How does a binder grip a surface where hydrophobic side chains lie among charged ones, and where a loop with adjacent prolines offers few hydrogen-bond donors? That is the problem at this site on a DUF4160 domain-containing protein from Clostridia, and the binder facing it is a nanobody. All structures and outcomes here are computed rather than measured, so real binding may differ.

Target sequence: MPTICEFLGYKVYMFYQDHSPPHIHVIGKGFRAALSIPEGKLLAGTLPRRVQGVAKMWVRQEATALMQNWLRAEAGEVLQQVKPPEGW

Starting nanobody: DVQLVESGGGLVQAGGSLRLSCAASGFTFNIGYDYWGRQAPGKGREWVSGISRDSSQTYYASSVKGRFTISRDNAKNTLYLQMNNLKPEDTALYYCATIKYLDSNYRSGRTYWGQGTQVTVSS

Computed backbone of the complex, before any changes:
Amino acid sequence: MPTICEFLGYKVYMFYQDHSPPHIHVIGKGFRAALSIPEGKLLAGTLPRRVQGVAKMWVRQEATALMQNWLRAEAGEVLQQVKPPEGW
Amino acid sequence: DVQLVESGGGLVQAGGSLRLSCAASGFTFNIGYDYWGRQAPGKGREWVSGISRDSSQTYYASSVKGRFTISRDNAKNTLYLQMNNLKPEDTALYYCATIKYLDSNYRSGRTYWGQGTQVTVSS
Repeated sequence: MPTICEFLGYKVYMFYQDHSPPHIHVIGKGFRAALSIPEGKLLAGTLPRRVQGVAKMWVRQEATALMQNWLRAEAGEVLQQVKPPEGW
Repeated sequence: DVQLVESGGGLVQAGGSLRLSCAASGFTFNIGYDYWGRQAPGKGREWVSGISRDSSQTYYASSVKGRFTISRDNAKNTLYLQMNNLKPEDTALYYCATIKYLDSNYRSGRTYWGQGTQVTVSS
């Protein structure tokens, strides 16, 4: 499960060959959540409110890179790193 | 029966403009996330532009921002991509896609693609 970003002690993952709608996983500090691309909507799990807000803003800012990685994941290609939220 | 049909591609000189259309049948565009992708020969798929369900947010790849505009006409159930100031690097098969959620909890869904329309930009 490749990590594509880290922030606030959380790691962001994207799974290969997932037939679900485009999404990422944010995992850390005993929390895990799935967020939609490009909306940053919480699909499953929980995050502290501050972390959820940062993650949502980041997904919207980096929607291009995240959707491109989703297309790579569907094709079984190597994912690329995505820059973390500003001020990290 | 979801069907997406793209049109409006063709041969154009650099600096020119084209407007792509994507007509949908078997579903309505305003219930999911809709986007345009493209694929150049010998390269992987590239995400180009997307539009949110309520048209409140539009998204663009950095390579096309300021030149391309995505829009949707719900009365015609059609997604558009206006492409201005075209460059040879924009040459690709352009396809539209939509993500339709299959359950109310967003845990599953399906992406549908059209067959694509060819855009060729000559210098």

Numbering runs sequentially along each chain, without an antibody scheme. Residues belong to the binder unless marked as the target's. Each variant is built on the working design, the best so far, and its replacements carry forward only if it ranks higher.

Could you tell me whether p.Gln57Ser/p.Asn105Glu/p.Gly109Pro improves affinity for the target?

Prediction: No, computed affinity drops. In the starting design, Gln57 in CDR2 only grazes target Arg60, while in CDR3 Asn105 brushes target Leu43 and Gly109 brushes target His19 and Pro21. The variant cannot be placed reliably, so its contacts are unknown. Proline may restrict the shape of CDR3, but its effect is not isolated.

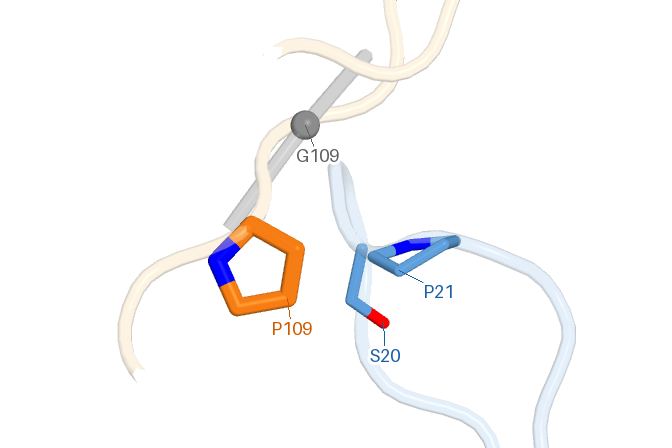
Close-up of p.Gly109Pro beside target Ser20 and Pro21, with the old residue gray, the new one orange and the target's residues blue. Here and below, any dashes link polar atoms that lie close in one sampled model; the text goes by what most predictions agree on, which may be fewer bonds.

Would p.Tyr35Gln/p.Tyr101Trp disrupt binding?

Prediction: Yes, binding is expected to suffer. Tyr35 in CDR1 rests against target Met67, and Tyr101 in CDR3 against target Pro21. No dependable arrangement emerges after the replacements. Glutamine gives up an aromatic face suited to methionine, and tryptophan needs more room than tyrosine, so either could be responsible.

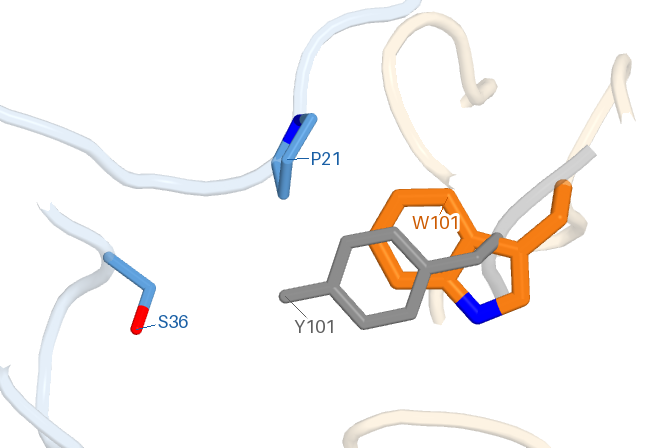
The p.Tyr101Trp replacement is shown with target Pro21 and Ser36.

Does p.Tyr33Trp/p.Gly109Phe weaken the interaction?

Prediction: Yes, it weakens the modelled interaction. Tyr33 in CDR1 lies against target Pro38, and Gly109 skims target His19 and Pro21. Both replacements add bulk, which suggests crowding, although the variant's position is too uncertain to show a clash.

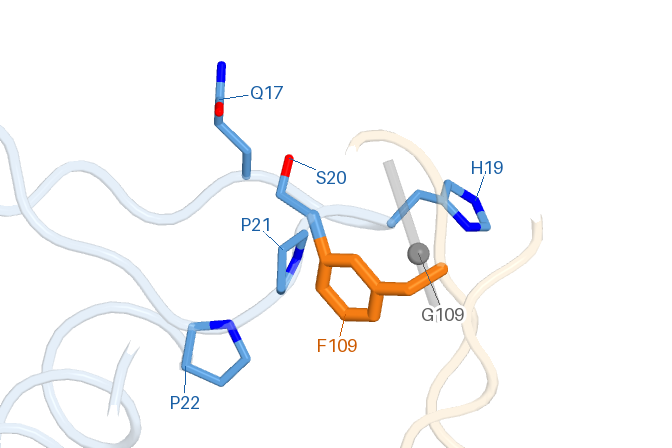
The p.Gly109Phe replacement is shown with target Gln17 and His19 through Pro22.

Can the p.Tyr33Phe/p.Ile99Phe/p.Tyr106Asn variant out-bind the working design?

Prediction: Yes, it is predicted to, and it becomes the working design. Phe33, lacking the tyrosine hydroxyl, keeps target Pro38 and adds target Pro22 and Met67. In CDR3, Phe99 retains isoleucine's contacts with target Pro21 and Pro22 and reaches target Ser20. Asn106 only brushes target Pro21, Lys41 and Leu43, whereas tyrosine leans on the latter two.

Elsewhere, framework Trp47 gains target Leu71, Arg107 hydrogen-bonds to the backbone of target Leu43, and Gly109 forms a backbone-to-backbone hydrogen bond with target His19. The binder may be seating more snugly, though no single replacement can take the credit.

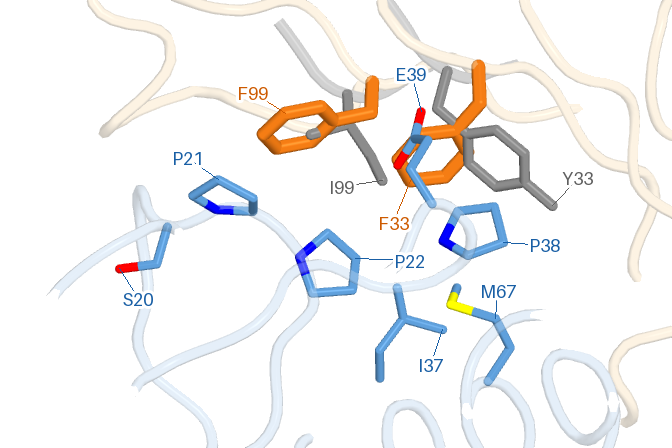
The p.Tyr33Phe/p.Ile99Phe replacements appear among target residues including Pro21, Pro22, Pro38 and Met67.

How would p.Phe33Leu/p.Asn106Tyr/p.Gly109Ala change engagement with the target?

Prediction: It weakens predicted engagement. Leu33 holds target Pro38 and Met67 but loses target Pro22. Tyr106 settles against target Lys41, and Ala109 keeps the bond to target His19 while adding contact with target Pro21. Meanwhile, Phe99 loses target Ser20 and Arg107 loses its bond to target Leu43. These losses plausibly outweigh the new packing.

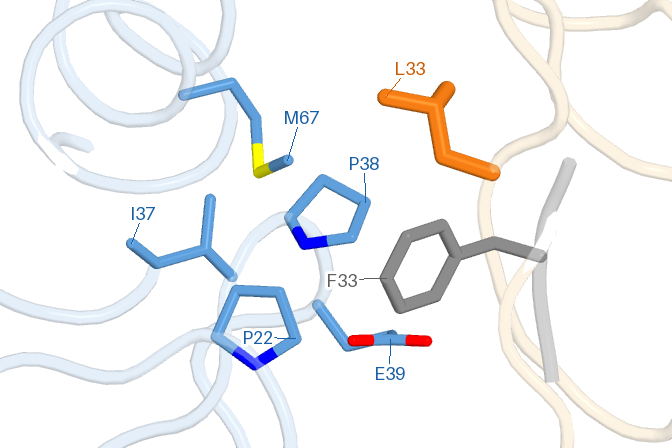
The p.Phe33Leu replacement appears among target residues including Pro22, Pro38 and Met67.

How does the p.Tyr101Thr/p.Gly109Pro variant bind compared with the working design?

Prediction: It is expected to bind far more weakly. Threonine removes the ring that meets target Pro21. Proline has no backbone amide hydrogen and bends in few ways, so it may be unable to keep glycine's bond to target His19. There is no trustworthy structure against which to check either idea.

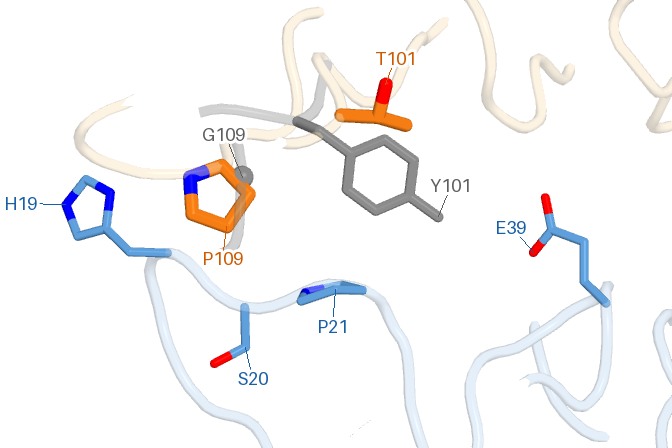
The p.Tyr101Thr/p.Gly109Pro variant is laid onto the earlier design's pose beside target His19, Ser20, Pro21 and Glu39.

Could you tell me whether p.Phe33Leu/p.Phe99Ile/p.Gly109Ala improves affinity?

Prediction: Yes, computed affinity improves, and this becomes the working design. Leu33 again keeps target Pro38 and Met67 while giving up target Pro22. Ile99 covers that proline but lets go of target Ser20 and Pro21. Ala109 meets target Pro21 and preserves the bond to target His19.

The earlier variant with Leu33 and Ala109 differs from this one only in having Phe99 and Tyr106. The combination of Ile99 and Asn106 therefore suits this setting better, perhaps because the Arg107 hydrogen bond survives.

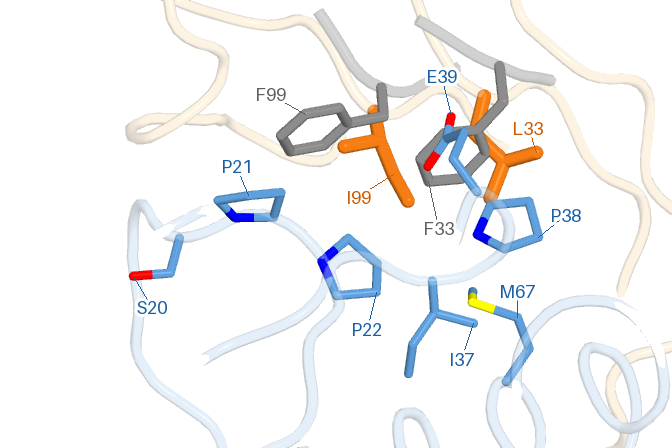
The p.Phe33Leu/p.Phe99Ile replacements appear among target residues including Ser20, Pro21, Pro22, Pro38 and Met67.

Would p.Ser108Trp/p.Ala109Thr/p.Arg110Ser disrupt binding?

Prediction: Yes, modelled binding is impaired. In CDR3, Trp108 presses on target His19, which serine only grazes. Thr109 keeps alanine's contacts, adds hydrogen bonds to target His19 and Ser20, and nestles against that serine. Ser110 brushes target His19, whereas Arg110 has no stable partner on the target. These richer contacts do not explain the decline.

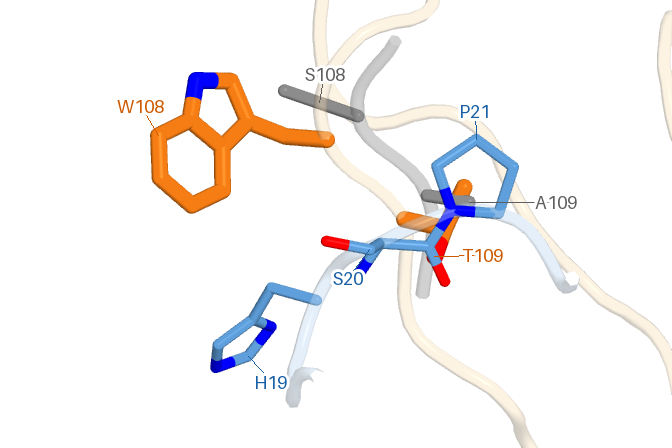
The p.Ser108Trp/p.Ala109Thr replacements are shown with target His19, Ser20 and Pro21.

Does p.Asn106Tyr/p.Arg107Leu/p.Arg110Ala weaken the interaction?

Prediction: Yes, the predicted interaction is much weaker. Tyr106 makes firmer contact with target Leu43 than asparagine does, but Leu107 only skims that residue and target His19 through Pro21. Position 110 has no lasting target contact before or after. A leucine side chain cannot donate arginine's hydrogen bond to the backbone of target Leu43, a likely contributor to the loss.

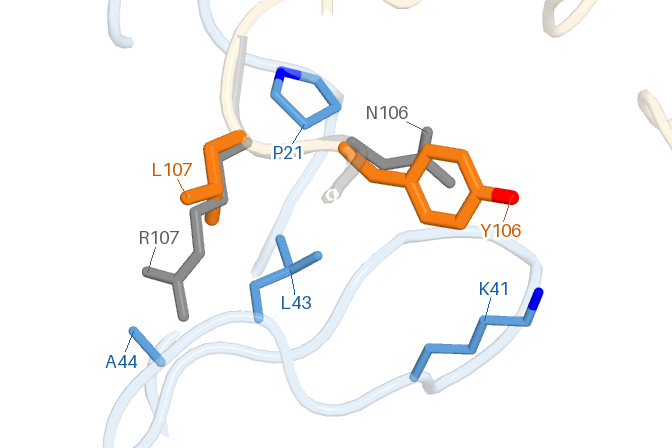
The p.Asn106Tyr/p.Arg107Leu replacements are shown with target Pro21, Lys41, Leu43 and Ala44.

Can the p.Gln57Thr/p.Arg107Leu/p.Arg110Ala variant out-bind the working design?

Prediction: No, its expected binding falls far short. It has no reliable placement, so the fate of Gln57's light touch on target Arg60 is unknown. It loses the same arginines as the previous variant, which casts suspicion on that pair of replacements without separating them.

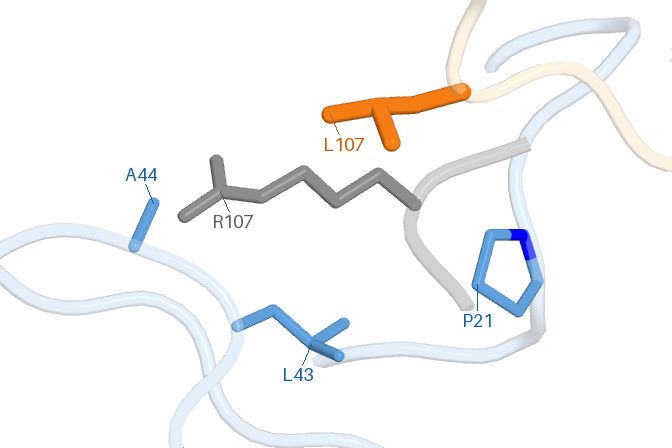
The p.Arg107Leu replacement, with the variant laid onto the earlier design's pose, appears beside target Pro21, Leu43 and Ala44.

How would p.Tyr59Leu/p.Ala109Gly/p.Arg110Glu change engagement?

Prediction: It greatly weakens computed engagement. Tyr59 in CDR2 spans target Pro38 and Ala63, which the shorter leucine may not manage. Glycine removes the methyl group beside target Pro21, and glutamate reverses the charge at 110. Any of these could matter, and the new contacts cannot be assigned with confidence.

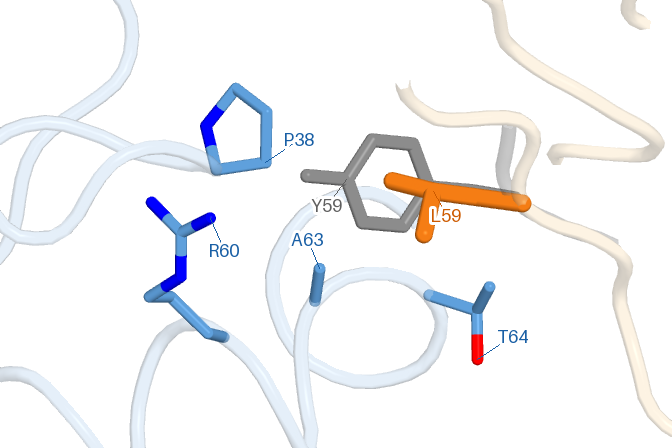
The p.Tyr59Leu replacement, with the variant laid onto the earlier design's pose, appears beside target Pro38, Arg60, Ala63 and Thr64.

How does the p.Gln57Leu/p.Asn106Gly/p.Arg110Ser variant compare with the working design?

Prediction: It is predicted to bind far more weakly, and its position on the target is unresolved. The old contacts offer little explanation: Gln57 grazes target Arg60, Asn106 grazes target Pro21, Lys41 and Leu43, and Arg110 holds nothing steadily. Added flexibility in CDR3 is one possibility.

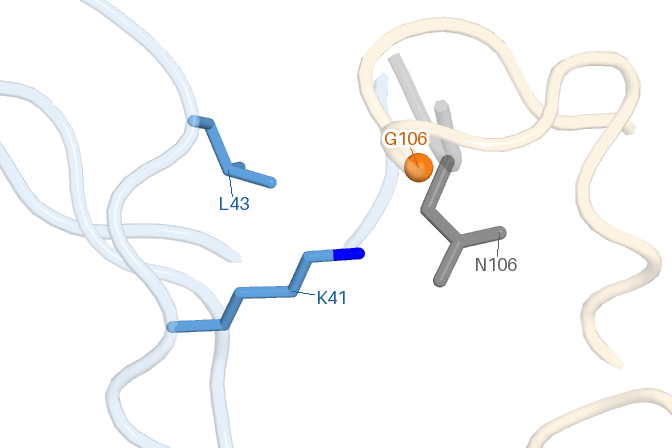
The p.Asn106Gly replacement is shown with target Lys41 and Leu43.

Could you tell me whether p.Asn106Pro/p.Arg107Glu/p.Ala109Tyr improves affinity?

Prediction: No, predicted affinity drops sharply. Proline constrains the backbone at the lightly engaged position 106, glutamate cannot donate arginine's hydrogen bond to target Leu43, and tyrosine may be too large for alanine's place beside target His19 and Pro21. Without a dependable complex, these reasons remain inferences.

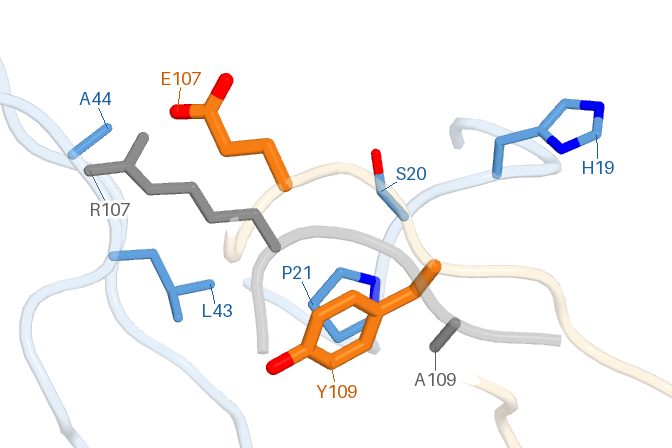
The p.Arg107Glu/p.Ala109Tyr replacements are shown with target His19 through Pro21, Leu43 and Ala44.

Would p.Ser108Trp/p.Ala109Asp/p.Arg110Ser disrupt binding?

Prediction: Yes, modelled binding is severely disrupted, with no clear bound arrangement. Only Asp109 distinguishes this from the Thr109 variant, which loses less. A likely reason is the cost of stripping water from a carboxylate where alanine meets target Pro21 and the backbone of target His19.

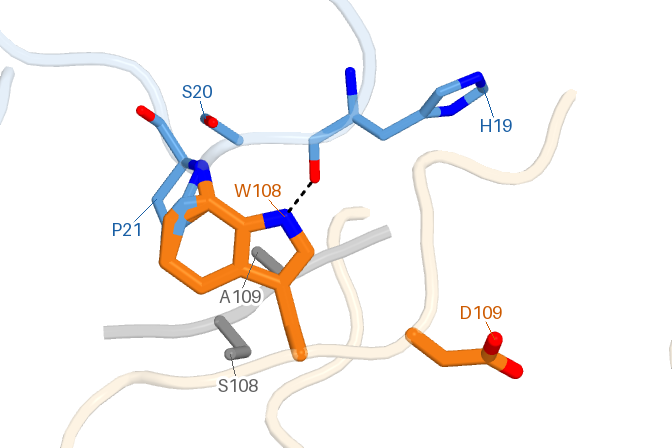
The p.Ser108Trp/p.Ala109Asp replacements are shown with target His19, Ser20 and Pro21.

Does p.Asp34Ser/p.Ser52Lys weaken the interaction?

Prediction: No, the computed interaction tightens, and both replacements join the working design. Neither position 34 in CDR1 nor 52 in CDR2 touches the target consistently, before or after, so contacts do not explain the gain. Both changes make the binder more positive, which might alter long-range attraction or how its own loops settle.

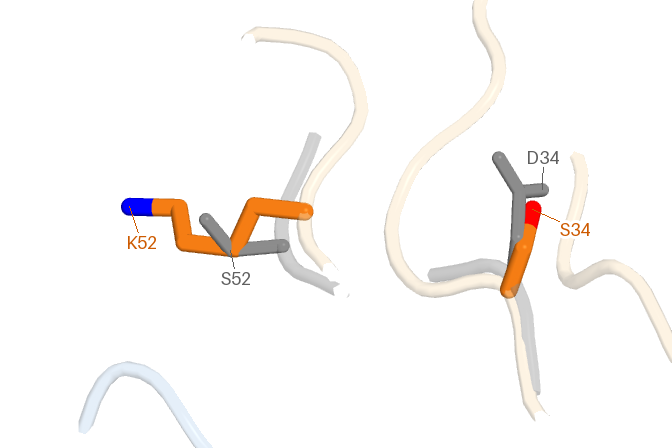
The p.Asp34Ser/p.Ser52Lys replacements are shown, with no target residue near enough to draw.

Can the p.Thr28Ile/p.Ile99Phe/p.Ala109Gly variant out-bind the working design?

Prediction: No, it is expected to fall far short. Position 28 in CDR1 makes no stable target contact either way. Phe99 trades target Pro22 for target Ser20 and Pro21, while Gly109 keeps the bond to target His19 but loses target Pro21. In the framework, Trp113 takes over from Arg45 in packing against target Leu71.

Phe99 and Gly109 also occur in an earlier improved variant, but there Phe33 covers target Pro22. Leu33 does not, so leaving that proline uncovered may contribute to the drop.

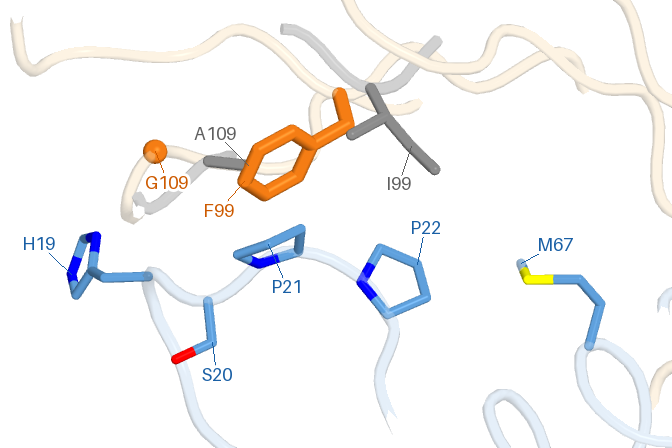
The p.Ile99Phe/p.Ala109Gly replacements are shown with target His19 through Pro22 and Met67.

The best design overall carries p.Tyr33Leu/p.Asp34Ser/p.Ser52Lys/p.Tyr106Asn/p.Gly109Ala relative to the start. It ranks far above the starting nanobody, and its interface is predicted with confidence.

Final sequence: DVQLVESGGGLVQAGGSLRLSCAASGFTFNIGLSYWGRQAPGKGREWVSGIKRDSSQTYYASSVKGRFTISRDNAKNTLYLQMNNLKPEDTALYYCATIKYLDSNNRSARTYWGQGTQVTVSS

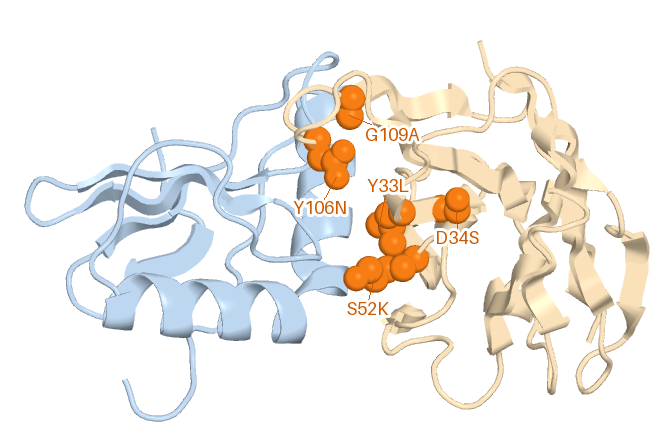
The whole final complex is shown with the target pale blue, the binder pale orange and the side chains that differ from the start as orange spheres.

What does this target want from a binder? The predictions favor hydrophobic cover for its prolines and Met67. Leu33 lies on target Pro38 and Met67, Tyr35 on target Met67, Tyr59 on target Pro38 and Ala63, and Ile99 on target Pro22. Tyr101 and the small Ala109 share target Pro21. Hydrogen bonds complete the hold on the loops: Tyr101 to target Glu39, the Asn105 backbone to target Lys41, Arg107 to the backbone of target Leu43, and the Ala109 backbone to that of target His19.

Framework residues carry much of the helical side, although no variant tests them. Aromatic Trp47 lies across target Thr64, Met67, Gln68 and Leu71, while Arg45 hydrogen-bonds to target Gln68 and Leu71 and forms a salt bridge with target Glu74.

The predictions also favor keeping Asn106, Arg110 and the Ser34 and Lys52 pair, despite little direct contact. Since replacements come in groups, most single-position preferences are tentative. With that caution, the predictions argue against proline, bulk or negative charge at 109, against losing the hydrogen-bond donor at 107, and against replacing the tyrosines at 35, 59 and 101.